Biochemist: The target is an ANTAR domain-containing response regulator from Bacillaceae.

Target sequence: MKELYLFMREEQYRQNLADTLHSLGYQVHIPVKEKIETSYYYSNHLCIVDSWFFKRCKTHFPYAILFTKTVGEDEIQLIQTHSCTGFICPIYNERTLQAVIEIALMKQKQFQQIEKDNRKLTRKLQDRRIIEKAKYILVKRGRISEEEAYERMRTEAMNQQKTLRQVADLILINEE

Starting minibinder: EEEEKKLTPESVEILMSVNQNQLNILKQLLKQMGDGDDDQAFSFSKSELKEVIEEFQENQDSLQTIYSKAKAS

The two are predicted to dock like this:
Amino acid sequence: MKELYLFMREEQYRQNLADTLHSLGYQVHIPVKEKIETSYYYSNHLCIVDSWFFKRCKTHFPYAILFTKTVGEDEIQLIQTHSCTGFICPIYNERTLQAVIEIALMKQKQFQQIEKDNRKLTRKLQDRRIIEKAKYILVKRGRISEEEAYERMRTEAMNQQKTLRQVADLILINEE
Amino acid sequence: EEEEKKLTPESVEILMSVNQNQLNILKQLLKQMGDGDDDQAFSFSKSELKEVIEEFQENQDSLQTIYSKAKAS
Repeated sequence: MKELYLFMREEQYRQNLADTLHSLGYQVHIPVKEKIETSYYYSNHLCIVDSWFFKRCKTHFPYAILFTKTVGEDEIQLIQTHSCTGFICPIYNERTLQAVIEIALMKQKQFQQIEKDNRKLTRKLQDRRIIEKAKYILVKRGRISEEEAYERMRTEAMNQQKTLRQVADLILINEE
Repeated sequence: EEEEKKLTPESVEILMSVNQNQLNILKQLLKQMGDGDDDQAFSFSKSELKEVIEEFQENQDSLQTIYSKAKAS
């Protein structure tokens, strides 16, 4: 089930869009007013946001679709500032509306995958830094080459059924 | 109000970029569709996707005209 959040001030436009989205098979949420201004949770969901909410709320709405009656310089600035993936005017073709939404959902997935890959890369870089520090300790105290220190760490990891990072952590813990 | 009126060339370029990005994604999806795979791609049939692409292309052409007018000013 694909979920959408509507942040729209004018009830008639909000309800008409919600009804259309329901008929297209989307699950539509209209957040309670008290949670609108502080919600981090909306950064992981596709939001359709009008100009009033963009300007009033300090919350960032990444991957949002702008809902607007007119498109002037102010609205274009909002599109740029929030990296909006598209916009919707009140009179819309349902097929075009569905395409705008599906494109935005695809961009949301791509960003989530990039963030996941970034976290994985960051973890690998941190592991490497710790492994290099442990290797340096072995080089200094054992008066051995970097290659020998690394091979000792690899052998210990294999013998203890541990990762290279875990062996490095133990070397660092024993550091004086 | 139409998004075309009284916009700077720079603002029109932003709208063209948004629309072109959407158009590129739709064209890529069309290219990836096999004869029996349109439900996987948005529940659009191949012919429906072509119609949507045409709508976005018409919008891009309109924006190009607006850009030319704004730049000439």

All structures and binding outcomes here are computed, not measured. For the first trial, tell me whether the binder mutations E1P/F56I affect binding.

Structural biologist: They seem to: predicted binding weakens sharply, so the starting design remains the running best. The binder's Phe56, in helix 2, rests against target Thr96 and Ala99, whereas isoleucine reaches only Thr96. Binder Leu7 also loses target Glu73, and binder Leu29 loses target Met106. Position 1 makes no lasting contact either way, so I suspect the missing ring, though the pair doesn't isolate it.

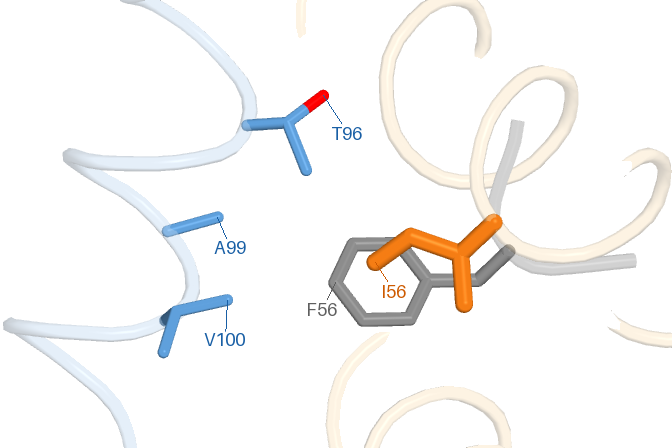
F56I beside target Thr96, Ala99 and Val100, with the old side chain gray, the new one orange and target residues blue. In every panel, a dashed line is a polar contact in that particular model; the text counts only contacts that most of the models share.

Biochemist: What's the binding verdict on T8S?

Structural biologist: Favorable: stronger predicted binding, and a new running best. Thr8, in a binder loop, hydrogen-bonds to target Glu73 through its backbone. Serine keeps that bond and adds one from its side chain. Without threonine's methyl group, the hydroxyl may turn more easily toward the carboxylate.

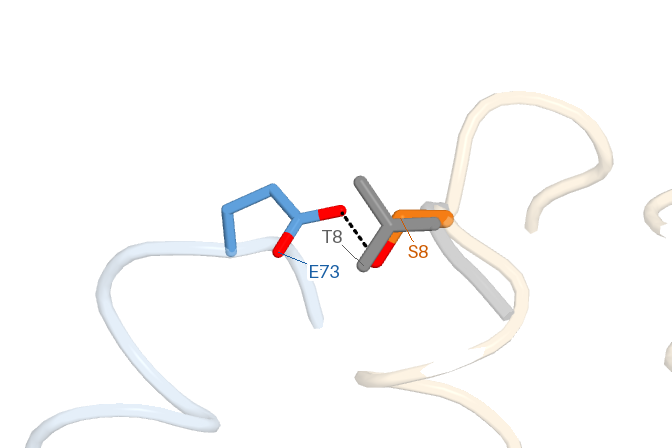
T8S beside target Glu73.

Biochemist: After L7K, does the binder attach better than before?

Structural biologist: No, it is predicted to attach far less well, so leucine stays. In the binder's loop, Leu7 nestles against target Gly72, Glu73 and Ile76. Lysine trades this for a hydrogen bond to the backbone of target Val71, and binder Ser8 loses its side-chain bond to Glu73. Nonpolar packing probably holds this loop in place.

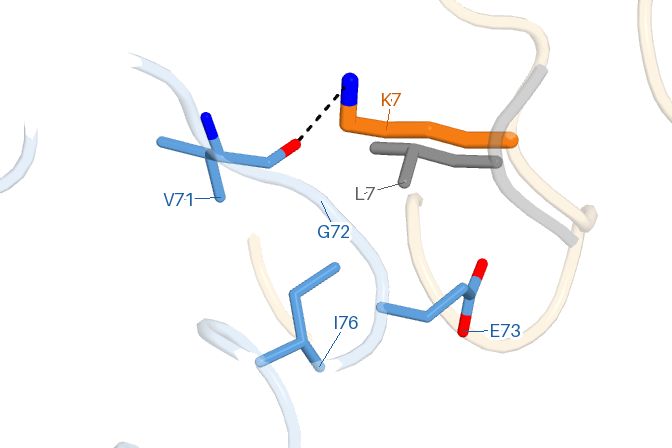
L7K with target Val71, Gly72, Glu73 and Ile76.

Biochemist: Is binding enhanced by E55H?

Structural biologist: No, it is essentially unaltered in the prediction, and the mutation is dropped. Glu55, in binder helix 2, hydrogen-bonds to target Asn93 and Thr96, while histidine simply leans on Thr96. The packing may compensate, or those bonds may be worth little in competition with water.

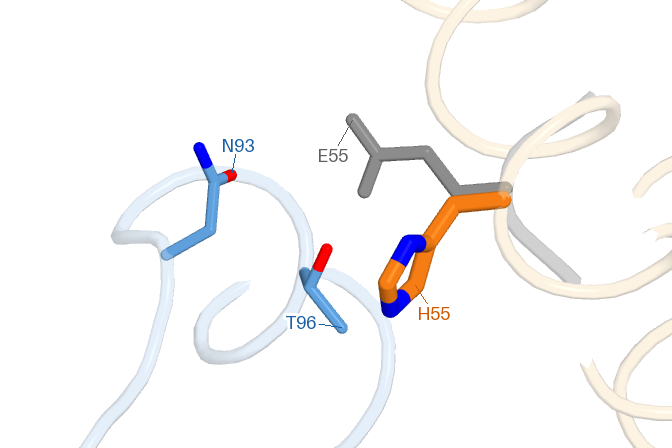
E55H near target Asn93 and Thr96.

Biochemist: Tell me whether F44E affects how the binder binds.

Structural biologist: It seems to: computed binding is much weaker, and the running best stands. The binder's loop residue Phe44 lies against target Arg95, Gln98 and Ala99. The variant can't be placed reliably on the target, so its contacts are unknown. Plausibly, a charged carboxylate is a poor substitute for a ring covering that surface, even with an arginine nearby.

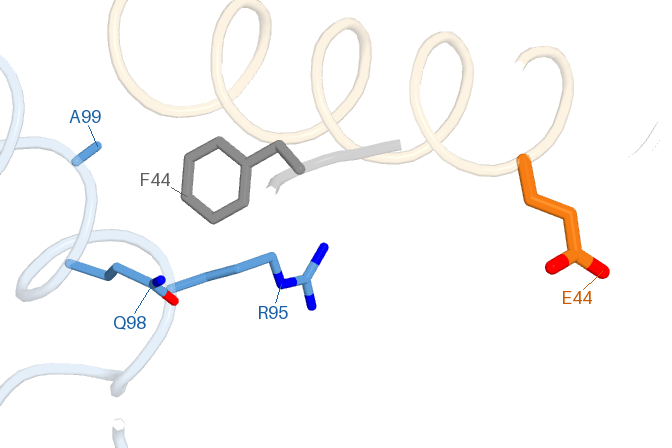
F44E laid onto the earlier design's pose, with target Arg95, Gln98 and Ala99.

Biochemist: What's the verdict on N21D/Q22H?

Structural biologist: Favorable: modelled binding is stronger, and both mutations join T8S in the running best. In binder helix 1, Asn21 has no stable partner, but aspartate forms a salt bridge with target Lys107. Binder Gln22 hydrogen-bonds to the backbone of target Thr85 and touches Ile103; histidine gives up the bond and lies against target Val100 and Ile103. Binder Phe42 also loses target Met106. The gain could come from the charge pair, the ring's packing or both.

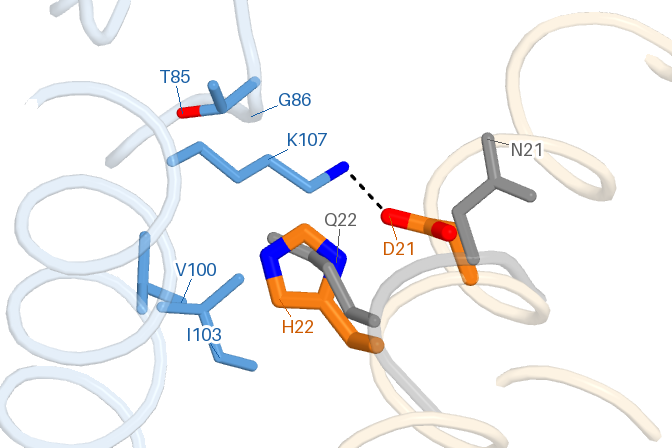
N21D/Q22H among target Thr85, Gly86, Val100, Ile103 and Lys107.

Biochemist: Could you say whether the binder attaches better after S11I/E51Y?

Structural biologist: No, it attaches far less well in the model, and neither mutation is kept. Ser11, in binder helix 1, hydrogen-bonds to target Glu73 and touches Ile76. Isoleucine cannot make that bond and sits against target Gly72 and Ile76, while binder Leu7 loses its hold on that same patch. In binder helix 2, Tyr51 replaces the salt bridge to target Arg95 with packing and bonds to target Asn93. Binder Val18 gains target Phe87. Isoleucine may crowd out Leu7, but this trial can't apportion the loss.

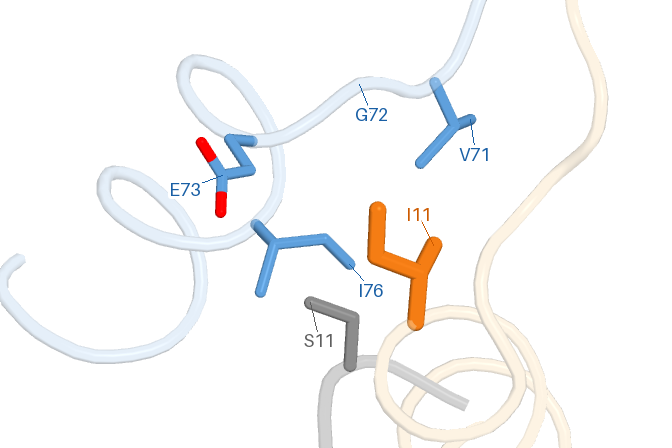
S11I with target Val71, Gly72, Glu73 and Ile76.

Biochemist: Does the K6N variant enhance binding?

Structural biologist: No, expected binding is essentially unaltered, so lysine remains. The binder's loop residue Lys6 only grazes target Glu73, and asparagine makes no persistent contact, so there seems little to lose.

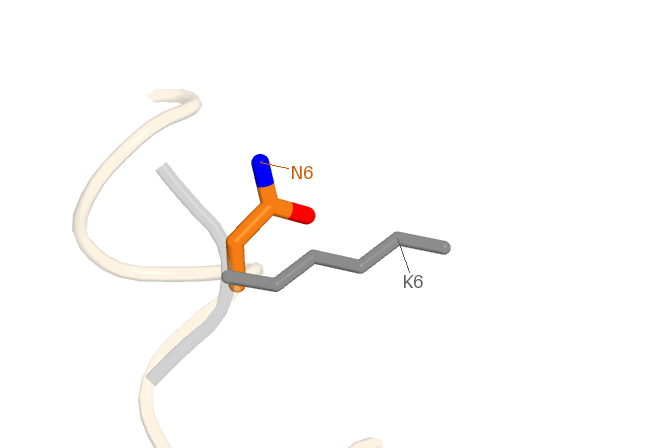
K6N, with no target residue close enough to be drawn.

Biochemist: Tell me whether L15P/H22Q affects binding.

Structural biologist: It seems to: predicted binding weakens greatly, and the pair is discarded. Binder Leu15 sits against target Val71, Ile76 and Phe87, as does proline. Binder Gln22 regains its bond to the target's Thr85 backbone and keeps Ile103 but loses Val100. Elsewhere, binder Val18 gains target Phe87, while binder Leu7 comes away from Gly72, Glu73 and Ile76. Proline lacks the amide hydrogen a helix needs, so it may distort helix 1 and shift the preceding loop, though the reversal at 22 could contribute.

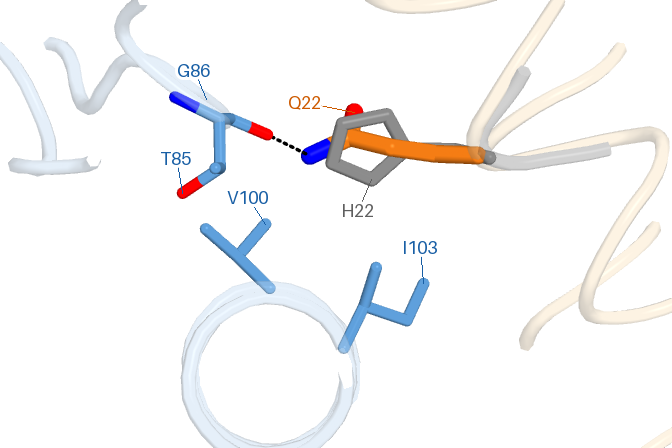
H22Q near target Thr85, Gly86, Val100 and Ile103.

Biochemist: What's the binding verdict on I14V?

Structural biologist: Indifferent: no real change is predicted, and isoleucine stays. Either side chain reaches from binder helix 1 to target Ile76 and Gln80, so the shorter one apparently suffices. Binder Leu7 loses Ile76 and binder Glu55 loses its bond to target Asn93, without evident cost.

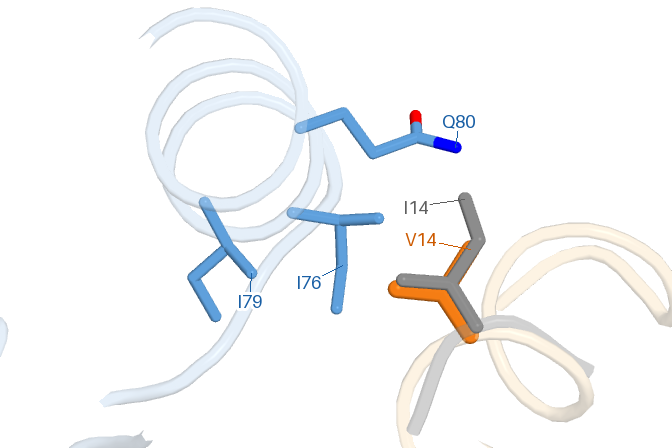
I14V beside target Ile76, Ile79 and Gln80.

Biochemist: With E55N, does the binder attach better?

Structural biologist: No, about as before in the model, so the running best is unchanged. Asparagine is shorter than the binder's Glu55 and merely brushes target Asn93 and Thr96 instead of bonding to them. Together with the histidine result, this suggests those hydrogen bonds add little.

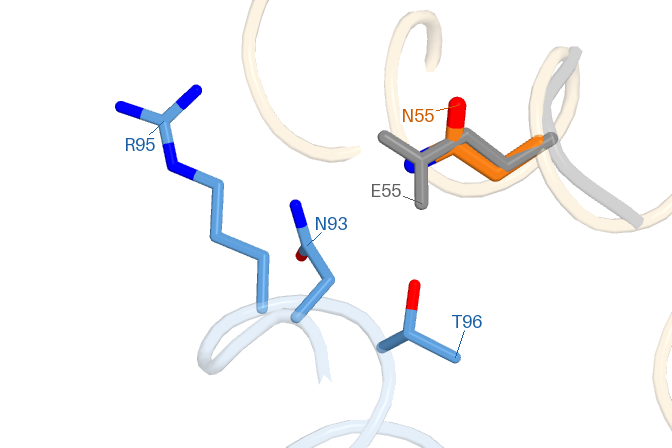
E55N with target Asn93, Arg95 and Thr96.

Biochemist: Is binding enhanced by L26P/F42L?

Structural biologist: No, predicted binding is diminished, and neither is carried forward. The binder's loop residue Phe42 contacts target Glu102 and Ile103 and makes a backbone hydrogen bond to Gln98; leucine retains only Glu102. Binder position 26 still touches Ile103 as proline. Binder Val52 gains target Ala99, and binder Glu55 loses its bond to Asn93. The lost ring, proline strain in helix 1, or both could be responsible.

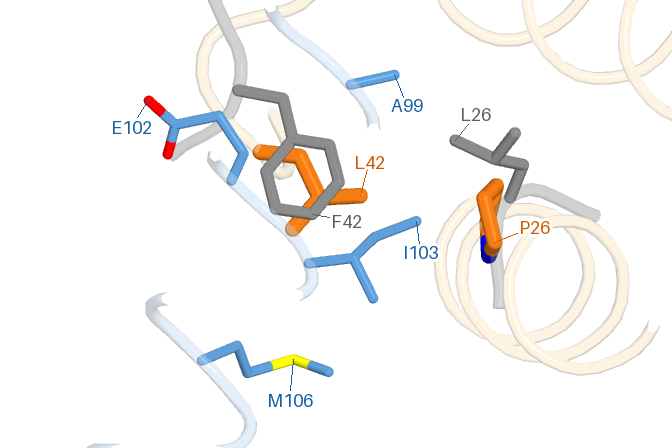
L26P/F42L among target Ala99, Glu102, Ile103 and Met106.

Biochemist: Tell me whether F56A changes binding.

Structural biologist: It seems to: computed binding weakens, so phenylalanine stays. In the running best, binder Phe56 covers target Thr96, Ala99 and Val100, and alanine holds none of them. Binder His22 gains a bond to the target's Thr85 backbone, apparently not enough to compensate. This lone mutation supports the ring's importance, though the contacts don't settle why E1P/F56I costs more.

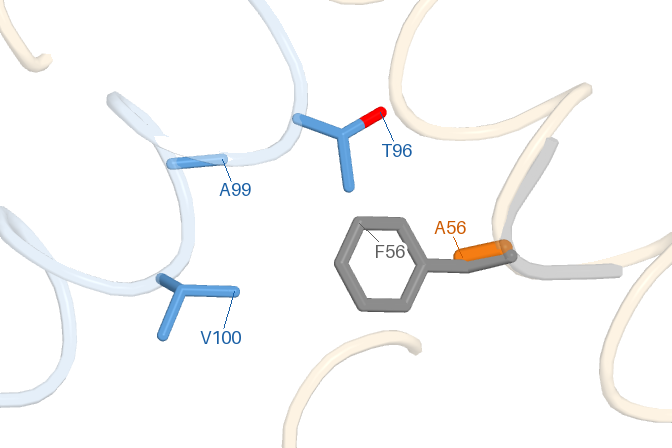
F56A facing target Thr96, Ala99 and Val100.

Biochemist: What's the verdict on E51Q?

Structural biologist: Indifferent: no real change in modelled binding, and it isn't adopted. Binder Glu51 forms a salt bridge with target Arg95, while neutral glutamine finds no regular partner. The bridge looks dispensable, so its loss alone is unlikely to explain S11I/E51Y.

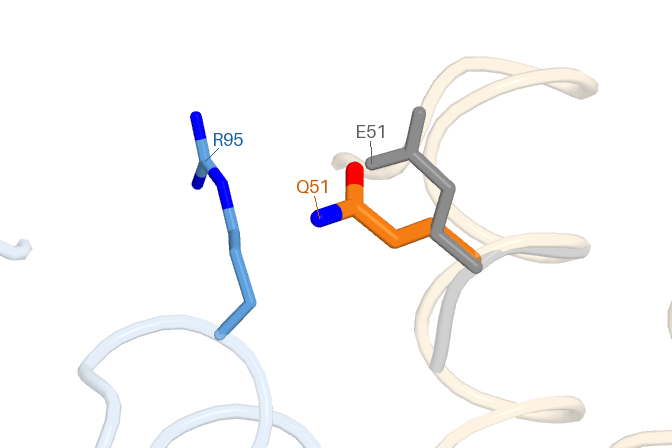
E51Q near target Arg95.

Biochemist: Could you say whether V18I/A41V makes the binder attach better?

Structural biologist: No, it is predicted to attach about as before, and both are left out. Val18, in binder helix 1, only skims target Ile79, Thr85 and Gly86, whereas isoleucine settles against Ile79. Binder loop position 41 makes no lasting contact either way. Binder Phe42 gains target Met106, and binder Glu55 loses its bond to Asn93. The added packing brings no evident net benefit.

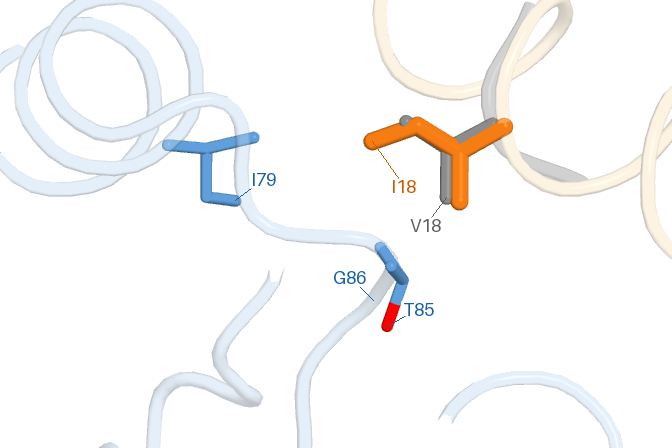
V18I beside target Ile79, Thr85 and Gly86.

Biochemist: Which design is best overall?

Structural biologist: The one carrying T8S/N21D/Q22H. It is predicted to bind better than the start, with a confidently modelled interface.

Its sequence: EEEEKKLSPESVEILMSVNQDHLNILKQLLKQMGDGDDDQAFSFSKSELKEVIEEFQENQDSLQTIYSKAKAS

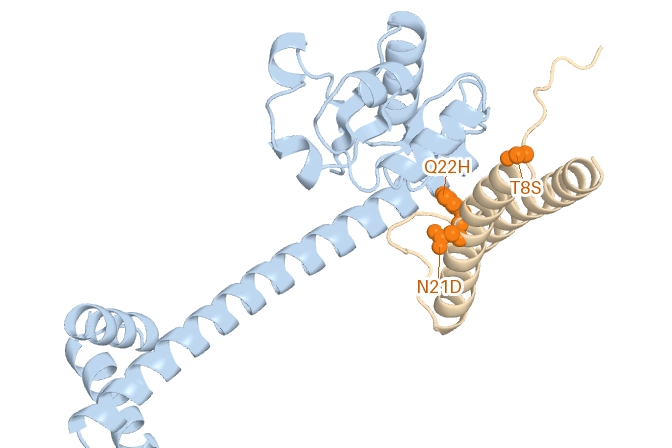
The whole final complex, with the target pale blue, the binder pale orange and side chains that differ from the start as orange spheres.

Biochemist: So what does this target want from a binder?

Structural biologist: The predictions favor nonpolar packing, most clearly from binder Leu7 against target Gly72, Glu73 and Ile76, and from the binder's aromatic Phe44 and Phe56 along the target helix from Arg95 to Val100. Binder Ile14 and Leu15 pack around target Ile76, and binder Ile25, Leu26 and Phe42 around target Ile103, though their individual worth is less certain.

Around that packing, they favor small hydroxyl side chains at binder positions 8 and probably 11, bonding to target Glu73. They also favor binder Asp21 and His22 together, the acid facing target Lys107 and the ring against Val100 and Ile103. Binder positions 6, 14, 18, 41, 51 and 55 tolerate some change without predicted gain.

The predictions argue against putting a charge in place of binder Leu7 or Phe44, and against shrinking Phe56. On the weaker evidence of paired mutations, they also discourage nonpolar bulk at binder position 11, losing the ring at 42, and proline within helix 1.